# Shaping a minibinder for glycosyltransferase EpsF

Our target is glycosyltransferase EpsF, from Phyllobacteriaceae.

Target sequence: MRVLYLTEGTYHLDTPIAPILEGMGVSIRVLPIQELRGAGSRNRAMNKVHRYLPSASMVRSIKRAIEDFSPDIIHIGQGRTVALPVMLALRGMPEMPVVFSHGAIEGLNLLSPFDWMTYFNRRITRLLVPSKAHVNNWMGRPLLRRAIGSGRCDVLPHAIAPSPELGETERAALRARYGFAADEIVVGTVCWIRPIKNLAFVADIVRRLGPPFVFAVVGSGSETELERIRQAGGDRLRLLGKIPGARDMMAAFDIFVTPSRLPGESFGLAPAEAMAAGVPVLTMNFGGTAEIIEQGVSGFGLPYDPDAWSGALKLLAGDVERRKAMGLAARERIATSFSPEAIGLNCYHLYANLLRSGAPGFVDRLLVAPVASRQPKSRR

Starting binder sequence: SWREYIKIVMKHASPENAKELKKAVKEGDIAEIFLTAMEVAMDNGNLGFLIDEYYFSDLADYYLYE

This is the structural model for those sequences.
């Protein structure tokens, strides 16, 4: 089978799974859209319309790539800016399976032309999202469920590359590099710092717990949000700023936290990477990150309750052997259930099913638009 | 109004795009209406307003309500 994978070039789903798919006999070709734009030719007027308007030359290049490669499946990577030029290029072409991967629980807008040209476009055979929580968030909204179409979403988690296991000397050196004392219990997080990440909640808990706890926060955010976190955490807070390659430092943490508010994370790449580094995770008992952990074994999914979080932190701080065992279980869960091999196999089965189970029958079941009871039926 | 939107897109469309737009409107294919309008905007360079979400509100009303 032949797969053309189009991507924005900043994050590639294919990076960890492409060799797995090739080993299973998939001929996969990755086409980064940024290379079609050129580094210095992107002309942005900083308004919404011009940001999303693709060039005619980009659309022609995509059309040529489809014709030259003759794919059995087109797989669109993350983002409207990739999907839109592909949808334009597919106009007038024979129907074929089209898969669109989406990695964030962001709101879709029934009044947006861009969402109708992409997420709501029935030319796309499958929408892939990284968690059941993501599907449930979309399908719980009746008009959005109609626009997307029931049965058009599949779950494919992100693949997480393994992390090296550090010896005690190497880990101690890593902690010293970031200013963590040997006797400190480092509660850590890595994210784009926004109000939905709810970091002040953990900051206040860690402040109330006091020594030996510290709250280490890696990432950038608005000064308003950073000040809120500072006030909550006091002298227990360590704002480390943006660190390139932050996944490589996660082994310095004792406990990783993701206290995001509803609807939670779509997946939670940072907590999954912390697990790969052998770090137990505390997260809310909702959202996609709750699906990655194994409850009580590799971490805890907790209610939005300061006493529950404080209790879990004290439990893990006071029981070094349990904390270490949870970290090892977290690493094992990533290596078995979220490895490139496991996710690549599931992706292969998704592709094989698309080619086998009859895309025409699936297309015939789909509605063209959101339907009020008075709207005419769509045709195929 | 959404009918004015279709008239403006049709006015600037090539014969091929005008045919596709008429078909998409008759079939109620919202995605194809906007893809055709996007292509018209790209072909003319100065018609970025054809992708304005303000005009989309009338189209949504047509398909969600009478």
């Amino acid at each position: 089978m032949r797969v053309l994978y189009l991507t924005e070039g900043t994050y590639h789903l294919d990076t960890p799974i492409a060799p797995i798919l090739e080993g299973m006999g998939v001929s996969i070709r990755v086409l980064p859209i940024q290379e079609l734009r050129g580094a210095g030719s992107r002309n942005r007027a900083m308004n919404k319309v011009h940001r999303y308007l693709p060039s005619a030359s980009m659309v022609r290049s995509i059309k040529r790539a489809i014709e030259d490669f003759s794919p059995d499946i087109i797989h669109i990577g993350q983002g409207r800016t990739v999907a839109l030029p592909v949808m334009l290029a597919l106009r007038g072409m024979p129907e074929m399976p089209v898969v669109f991967s989406h990695g964030a629980i962001e709101g879709l807008n029934l009044l947006s032309p861009f969402d109708w040209m992409t997420y709501f476009n029935r030319r796309i055979t499958r929408l892939l999202v990284p968690s059941k929580a993501h599907v449930n968030n979309w399908m719980g909204r009746p008009l959005l469920r109609r626009a997307i179409g029931s049965g058009r979403c599949d779950v494919l988690p992100h693949a997480i590359a393994p992390s090296p296991e550090l010896g005690e000397t190497e880990r101690a050196a890593l902690r010293a590099r970031y200013g963590f004392a040997a006797d400190e219990i480092v509660v850590g997080t890595v994210c784009w710092i926004r109000p939905i990440k709810n970091l002040a909640f953990v900051a206040d808990i860690v402040r109330r717990l006091g020594p030996p706890f510290v709250f280490a926060v890696v990432g950038s955010g608005s000064e308003t949000e950073l000040e809120r976190i500072r006030q909550a955490g006091g002298d227990r807070l360590r704002l480390l700023g943006k660190i390139p390659g932050a996944r490589d430092m996660m082994a310095a943490f004792d406990i990783f936290v993701t206290p995001s508010r509803l609807p939670g994370e779509s997946f939670g790449l940072a907590p999954a990477e912390a697990m790969a580094a052998g770090v137990p995770v505390l997260t809310m008992n909702f959202g996609g990150t709750a699906e990655i952990i194994e409850q009580g074994v590799s971490g805890f999914g907790l209610p939005y309750d300061p006493d529950a979080w404080s209790g879990a932190l004290k439990l893990l701080a006071g029981d070094v052997e349990r904390r270490k065992a949870m970290g090892l279980a977290a690493r094992e869960r990533i290596a078995t259930s979220f490895s490139p091999e496991a996710i690549g196999l599931n992706c292969y089965h998704l592709y094989a099913n698309l080619l086998r189970s009859g895309a025409p029958g699936f297309v015939d079941r789909l509605l063209v638009a959101p339907v009020a009871s008075r709207q005419p039926k769509s045709r195929r | 109004s959404w009918r004015e939107y279709i008239k403006i897109v049709m006015k600037h469309a090539s014969p091929e795009n005008a045919k596709e737009l008429k078909k998409a409107v008759k079939e109620g294919d919202i995605a194809e209406i906007f893809l055709t309008a996007m292509e018209v905007a790209m072909d003319n360079g100065n018609l970025g307003f054809l992708i304005d979400e303000y005009y989309f509100s009338d189209l949504a009303d047509y398909y969600l309500y009478e």

Every structure and effect on binding here is a computed prediction, plausible perhaps, but not measured.

## Helix 3 and the target's Arg91

We begin with S1D, L35F and E66Q. The binder's Leu35, on helix 3, rests against the target's Met87, Leu88, Arg91 and Met117, while Ser1 has no lasting contact and Glu66 only grazes target Arg374. In comparison to the starting design, this variant shows a predicted loss of affinity.

No reliable pose emerges, so we can only suspect that phenylalanine fits poorly where leucine sat. The starting design remains the template, meaning the best design so far, on which we build.

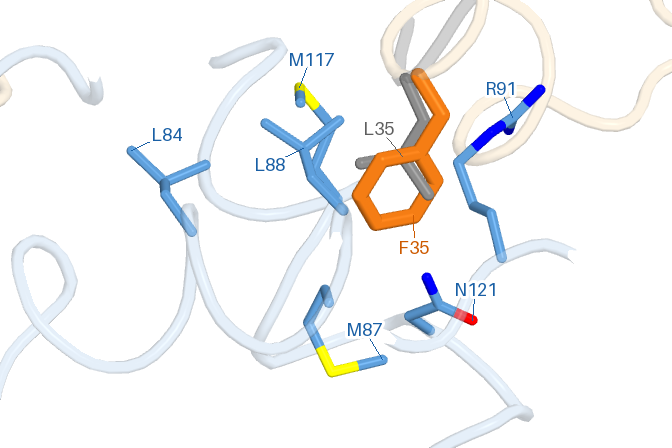
Here is L35F among target Leu84, Met87, Leu88, Arg91, Met117 and Asn121, with the old side chain gray, the new one orange and the target's residues blue. Here and below, any dashes link polar atoms that lie close in one sampled model; the text follows the consensus of the predictions, so the two can differ.

Next come A31S and E32D, on the same helix. Ala31 lies against the target's Asn121, and Glu32 forms a salt bridge with its Arg91. Relative to the template, this variant is predicted to bind better.

The pose shifts, and Ser31 stays beside Asn121 while adding a hydrogen bond to the backbone of target Trp116. The shorter Asp32 keeps the salt bridge. A small hydroxyl finding a backbone partner is an appealing explanation, though we cannot separate the mutations. Both go forward.

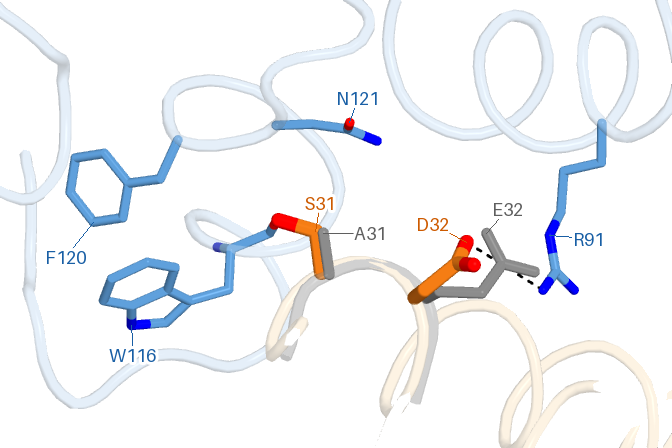
A31S and E32D appear with target Arg91, Trp116, Phe120 and Asn121.

Now consider I30V, M38K and Y63F. Ile30 touches target Trp116, Met38 touches target Leu88 and Met117, and Tyr63, on helix 5, meets target Tyr52, Arg80, Thr81 and Phe114. In this variant, predicted recognition of the target is far poorer than in the template.

We have no trustworthy pose to inspect. My suspect is Lys38, since burying a charge among hydrophobic side chains is costly, but the other mutations may contribute.

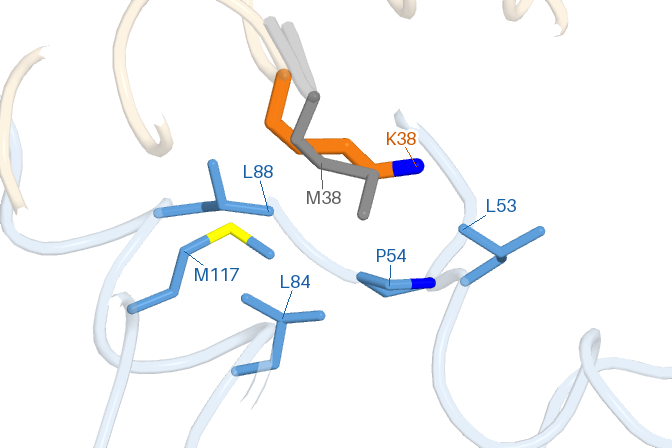
M38K is drawn with target Leu53, Pro54, Leu84, Leu88 and Met117.

## Helices 4 and 5

Take T36Q, Y63I and Y65V. Thr36 hydrogen-bonds to target Arg91, Tyr63 occupies the patch we just saw, and Tyr65 has no regular partner. Our calculations indicate that these mutations are roughly neutral toward complex formation.

In a shifted pose, Gln36 leans on Arg91 without the hydrogen bond, Ile63 meets target Lys48, Val49, Tyr52 and Thr81, and Val65 stays unengaged. Gains and losses may simply cancel, and we keep the template.

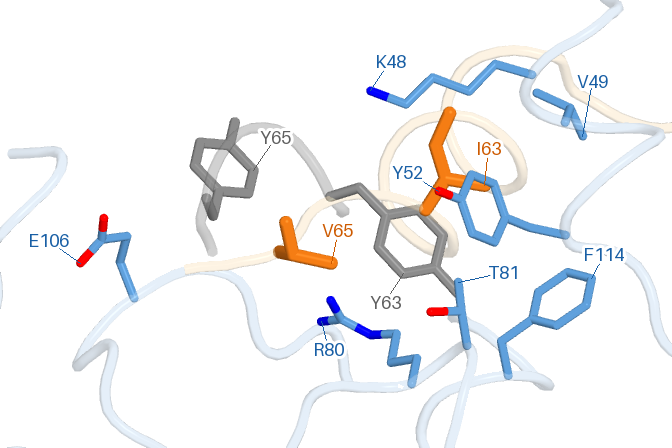
Y63I and Y65V are shown with target residues including Lys48, Val49, Tyr52 and Thr81.

What about I51F, on helix 4, with Y65A? In the template, neither Ile51 nor Tyr65 touches the target consistently. Once these mutations are made, the binder is expected to grip more tightly than the template does.

The binder resettles with Phe51 against target Pro113 and Leu59 against target Trp116, while Ala65 just brushes target Arg146. Aromatic rings stack well on proline, so the larger side chain may close a gap, although removing the tyrosine could also matter. We carry both forward.

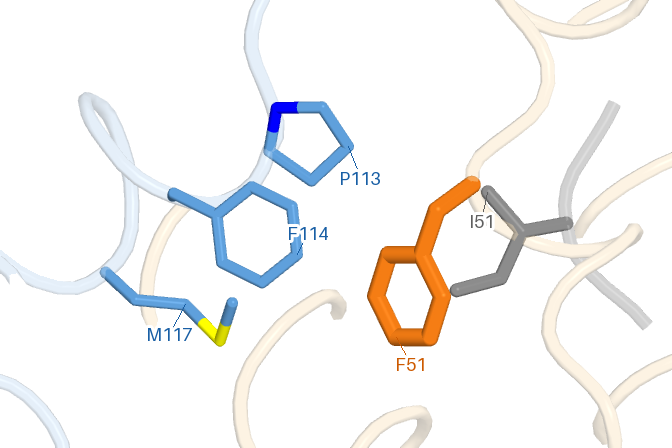
I51F is seen near target Pro113, Phe114 and Met117, with the old binder laid onto the new pose.

## Along the face of helix 3

L35F returns, now with L64F. Leu35 contacts target Leu88, Arg91 and Met117, and Leu64 contacts target Leu110 and Trp116. We try the pair, and modelled binding drops sharply.

Phe35 keeps leucine's neighbors and adds target Met87, but binder Thr36 loses its hydrogen bond to Arg91 and binder Met42 leaves target Pro54. Phe64 trades Trp116 for target Leu143 and Arg146. Both variants containing L35F fare worse, suggesting that the ring disturbs the seating of helix 3, though neither tests it alone.

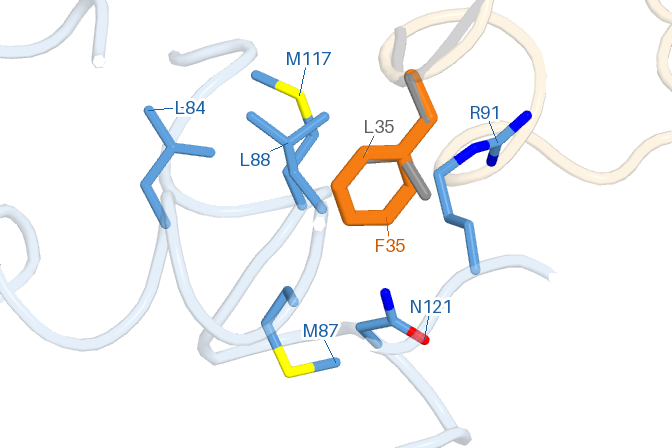
L35F sits among target Met87, Leu88, Arg91 and Met117, with the old binder superimposed on the new pose.

Now we combine S31M, D32Y and M42F. Ser31 bonds to the target's Trp116 backbone, Asp32 pairs with its Arg91, and Met42 covers its Pro54 and Ala56. In comparison to the template, this binder shows a large loss of predicted affinity.

It cannot be placed with confidence. The mutations remove a hydroxyl and a charge while adding bulk at each site, and any of that could be responsible.

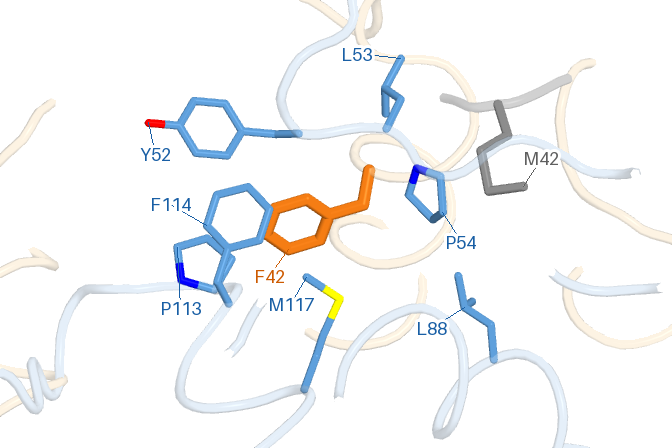
M42F appears near target Tyr52, Leu53, Pro54 and Leu88, with the variant laid onto the earlier design's pose.

## Around the target's Trp116

Our next mutations are Y5H, I30F and F34M. Tyr5 makes no stable contact, Ile30 rests on target Trp116, and Phe34 spans target Pro113, Trp116 and Met117. Relative to the template, this variant is predicted to bind much worse.

The pose moves, and although Phe30 still reaches Trp116, Met34 does not. Losing aromatic packing at 34 may hurt, as may crowding at 30.

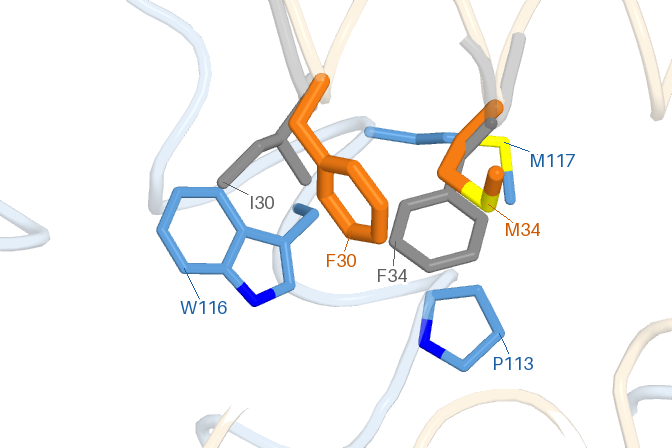
F34M and I30F are drawn against target Pro113, Trp116 and Met117.

Consider D29N, Y63F and E66Q. In the template's current pose, neither the loop residue Asp29 nor Tyr63 holds a contact, and Glu66 merely skims target Arg146. In this variant, computed recognition of the target is improved over the template.

With a change of pose, Phe63 nestles against target Trp116, Arg146 and Ala147 and makes a backbone hydrogen bond with Arg146. Asn29 stays free, Gln66 still only skims, and binder Asp32 gives up its salt bridge. Shedding the hydroxyl plausibly lets the ring settle into a largely nonpolar site. Y63F appeared in a losing variant earlier, but with different companions and from a different pose, and it is never isolated. All three mutations join the template.

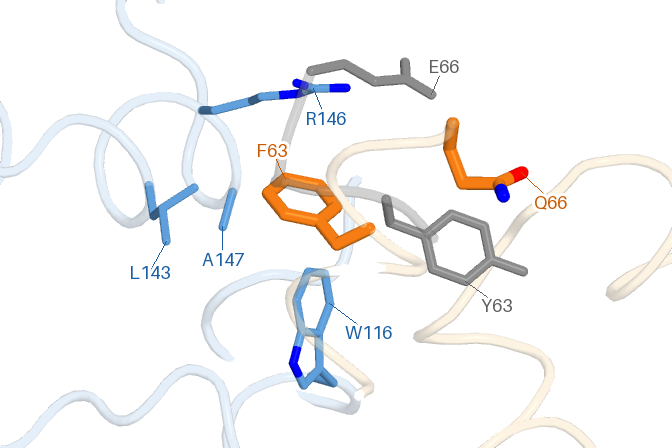
Y63F and E66Q appear beside target Trp116, Leu143, Arg146 and Ala147.

Now F34M comes back with F56A. Phe34 still spans target Pro113, Trp116 and Met117, and Phe56, in a loop, also touches Pro113. Our calculations indicate that the pair strongly disfavors complex formation.

Again Met34 misses Trp116. Ala56 touches target Leu111 and Pro113, but binder Phe63 loses its packing. A second large loss with F34M points toward a need for that ring, though the ring at 56 may count too.

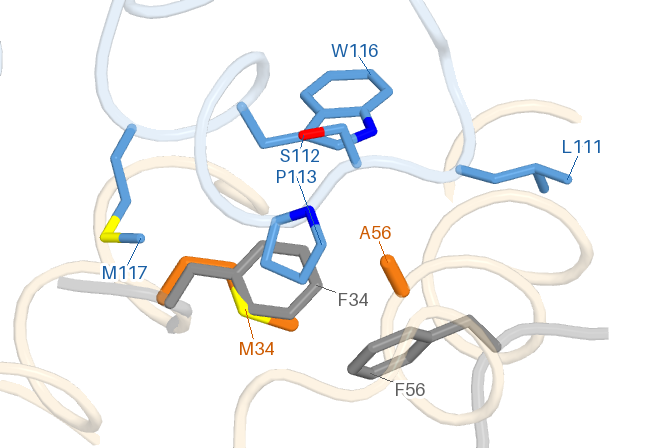
F34M and F56A are shown with target Leu111, Ser112, Pro113, Trp116 and Met117.

## The target's Leu53 loop and the central patch

We turn to M42V and L47Y. Met42 lies across target Leu53, Pro54 and Ala56, and Leu47, on helix 4, also meets Leu53. With these mutations made, we expect the binder to grip more loosely than the template does.

Val42 exchanges Leu53 for target Ser55, while Tyr47 keeps Leu53 and hydrogen-bonds to the Pro54 backbone. But the pose shifts and binder Phe63 comes off its site, which may outweigh the new bond.

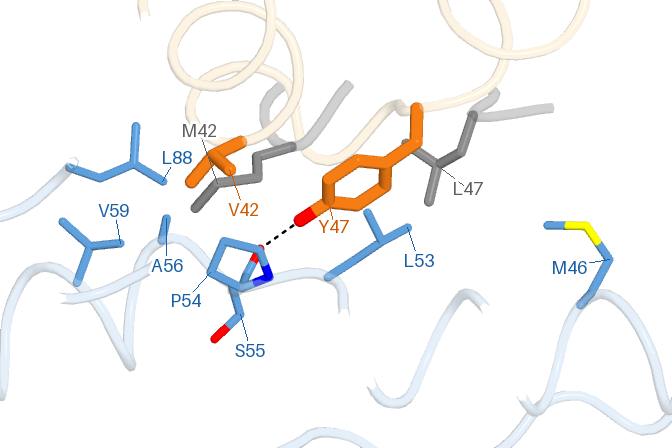
M42V and L47Y are drawn with target residues including Leu53, Pro54, Ser55 and Ala56.

Next are I30Y and N46M. Ile30 sits on target Trp116, and the binder's Asn46, in a loop, has no persistent partner. We try them, and predicted binding falls steeply.

Tyr30 still touches Trp116 and the new methionine finds nothing steady. The binder moves, however, drawing Phe63 away from target Arg146 and Ala147, and Leu64 from target Leu143. As with I30F, a ring at 30 may be too bulky.

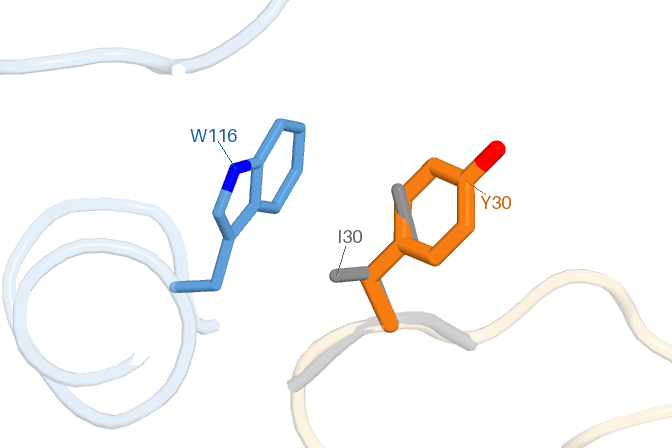
I30Y is seen next to target Trp116.

Now take E20D, L35A and F56L. Glu20, on helix 2, forms a salt bridge with target Arg91; Leu35 fits among target Met87, Leu88, Arg91 and Met117; and Phe56 touches target Pro113. In comparison to the template, this binder shows a computed loss of affinity.

Asp20 scarcely reaches Arg91, although binder Asp32 renews its own bridge. Ala35 retains only Arg91, and Leu56 stays on Pro113. The likely costs are a hydrophobic gap at 35 and shorter reach at 20.

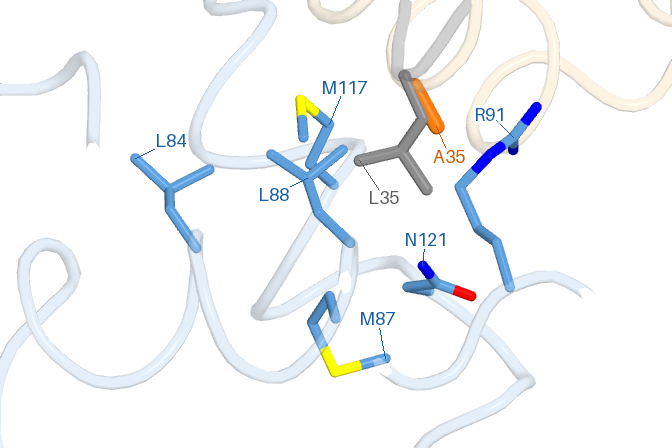
L35A appears among target Leu84, Met87, Leu88, Arg91, Met117 and Asn121.

What happens with S31H and L47Y? Ser31 bonds to the target's Trp116 backbone and touches its Asn121, while Leu47 meets its Leu53. Relative to the template, this variant is expected to bind far worse.

His31 preserves serine's contacts and adds packing against target Trp116 and Phe120, and Tyr47 again bonds to target Pro54, so local contacts do not explain the loss. Perhaps the added bulk displaces the binder, whose Leu35, Glu39 and Phe63 part from target Met87, Leu88 and Arg146, respectively.

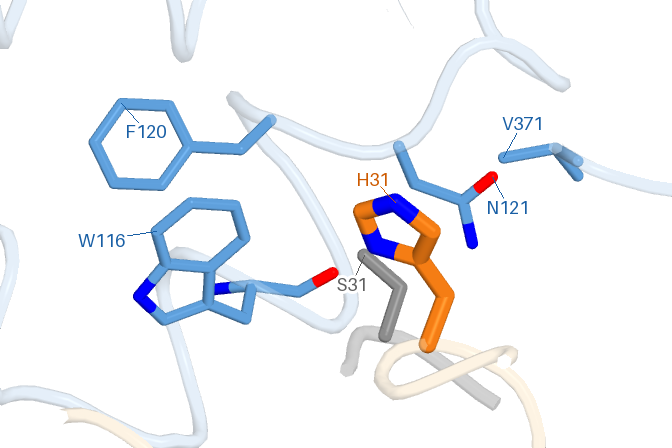
S31H is shown with target Trp116, Phe120, Asn121 and Val371.

Consider I30K and F51V. Ile30 rests on target Trp116, and Phe51 now bridges target Val49 and Pro113. In this variant, modelled recognition of the target is much poorer than in the template.

Lys30 remains on Trp116, while Val51 keeps Val49 but swaps Pro113 for target Phe114. Binder Phe63 and Leu64 each lose an interaction with target Arg146, and new contacts elsewhere apparently fail to compensate. Either the charge at 30 or the missing ring at 51 could be the cause.

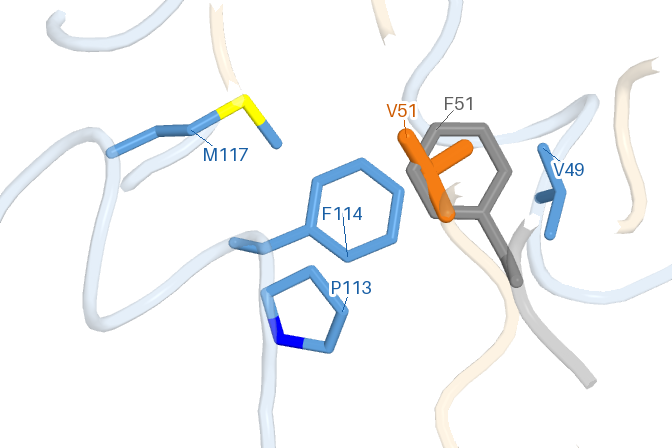
F51V is drawn with target Val49, Pro113, Phe114 and Met117.

## The whole interface

Our best design carries D29N, A31S, E32D, I51F, Y63F, Y65A and E66Q. It has a confidently modelled interface and is predicted to bind far better than the starting design.

Its sequence is: SWREYIKIVMKHASPENAKELKKAVKEGNISDIFLTAMEVAMDNGNLGFLFDEYYFSDLADYFLAQ

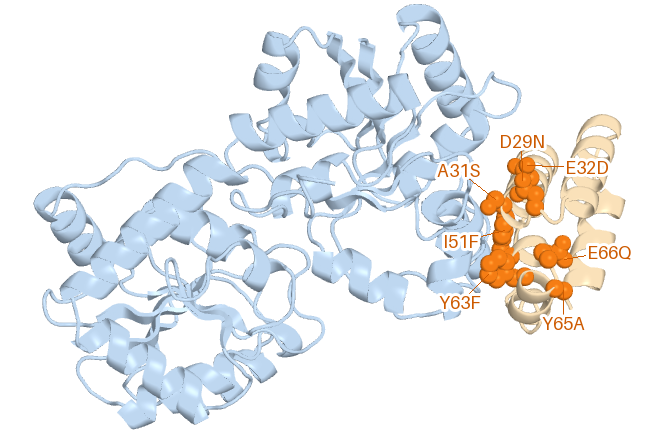
The whole final complex shows the target in pale blue and the binder in pale orange, with side chains that differ from the start as orange spheres.

So what does this target want? Remembering that the mutations always come in groups, we can say the predictions favor a closely fitted hydrophobic face on helix 3. That means a medium aliphatic Ile30 and an aromatic Phe34 against target Trp116, Leu35 and Met38 against target Leu88 and Met117, and a long, flexible Met42 joining Leu47 at target Leu53.

Around that face, they favor a small hydrogen-bonding Ser31, with Glu20, Thr36 and Glu39 as acidic or polar partners for target Arg91. They also favor phenylalanines at 51 and 56 on target Pro113, and Phe63 and Leu64 holding helix 5 near target Arg146.

They weigh against variants with rings at 30, 35 or 47, bulk at 31, lysine at 30 or 38, or smaller side chains at 34, 35, 42, 51 or 56. And they repeatedly disfavor variants that gain a local contact while loosening the binder's Phe63.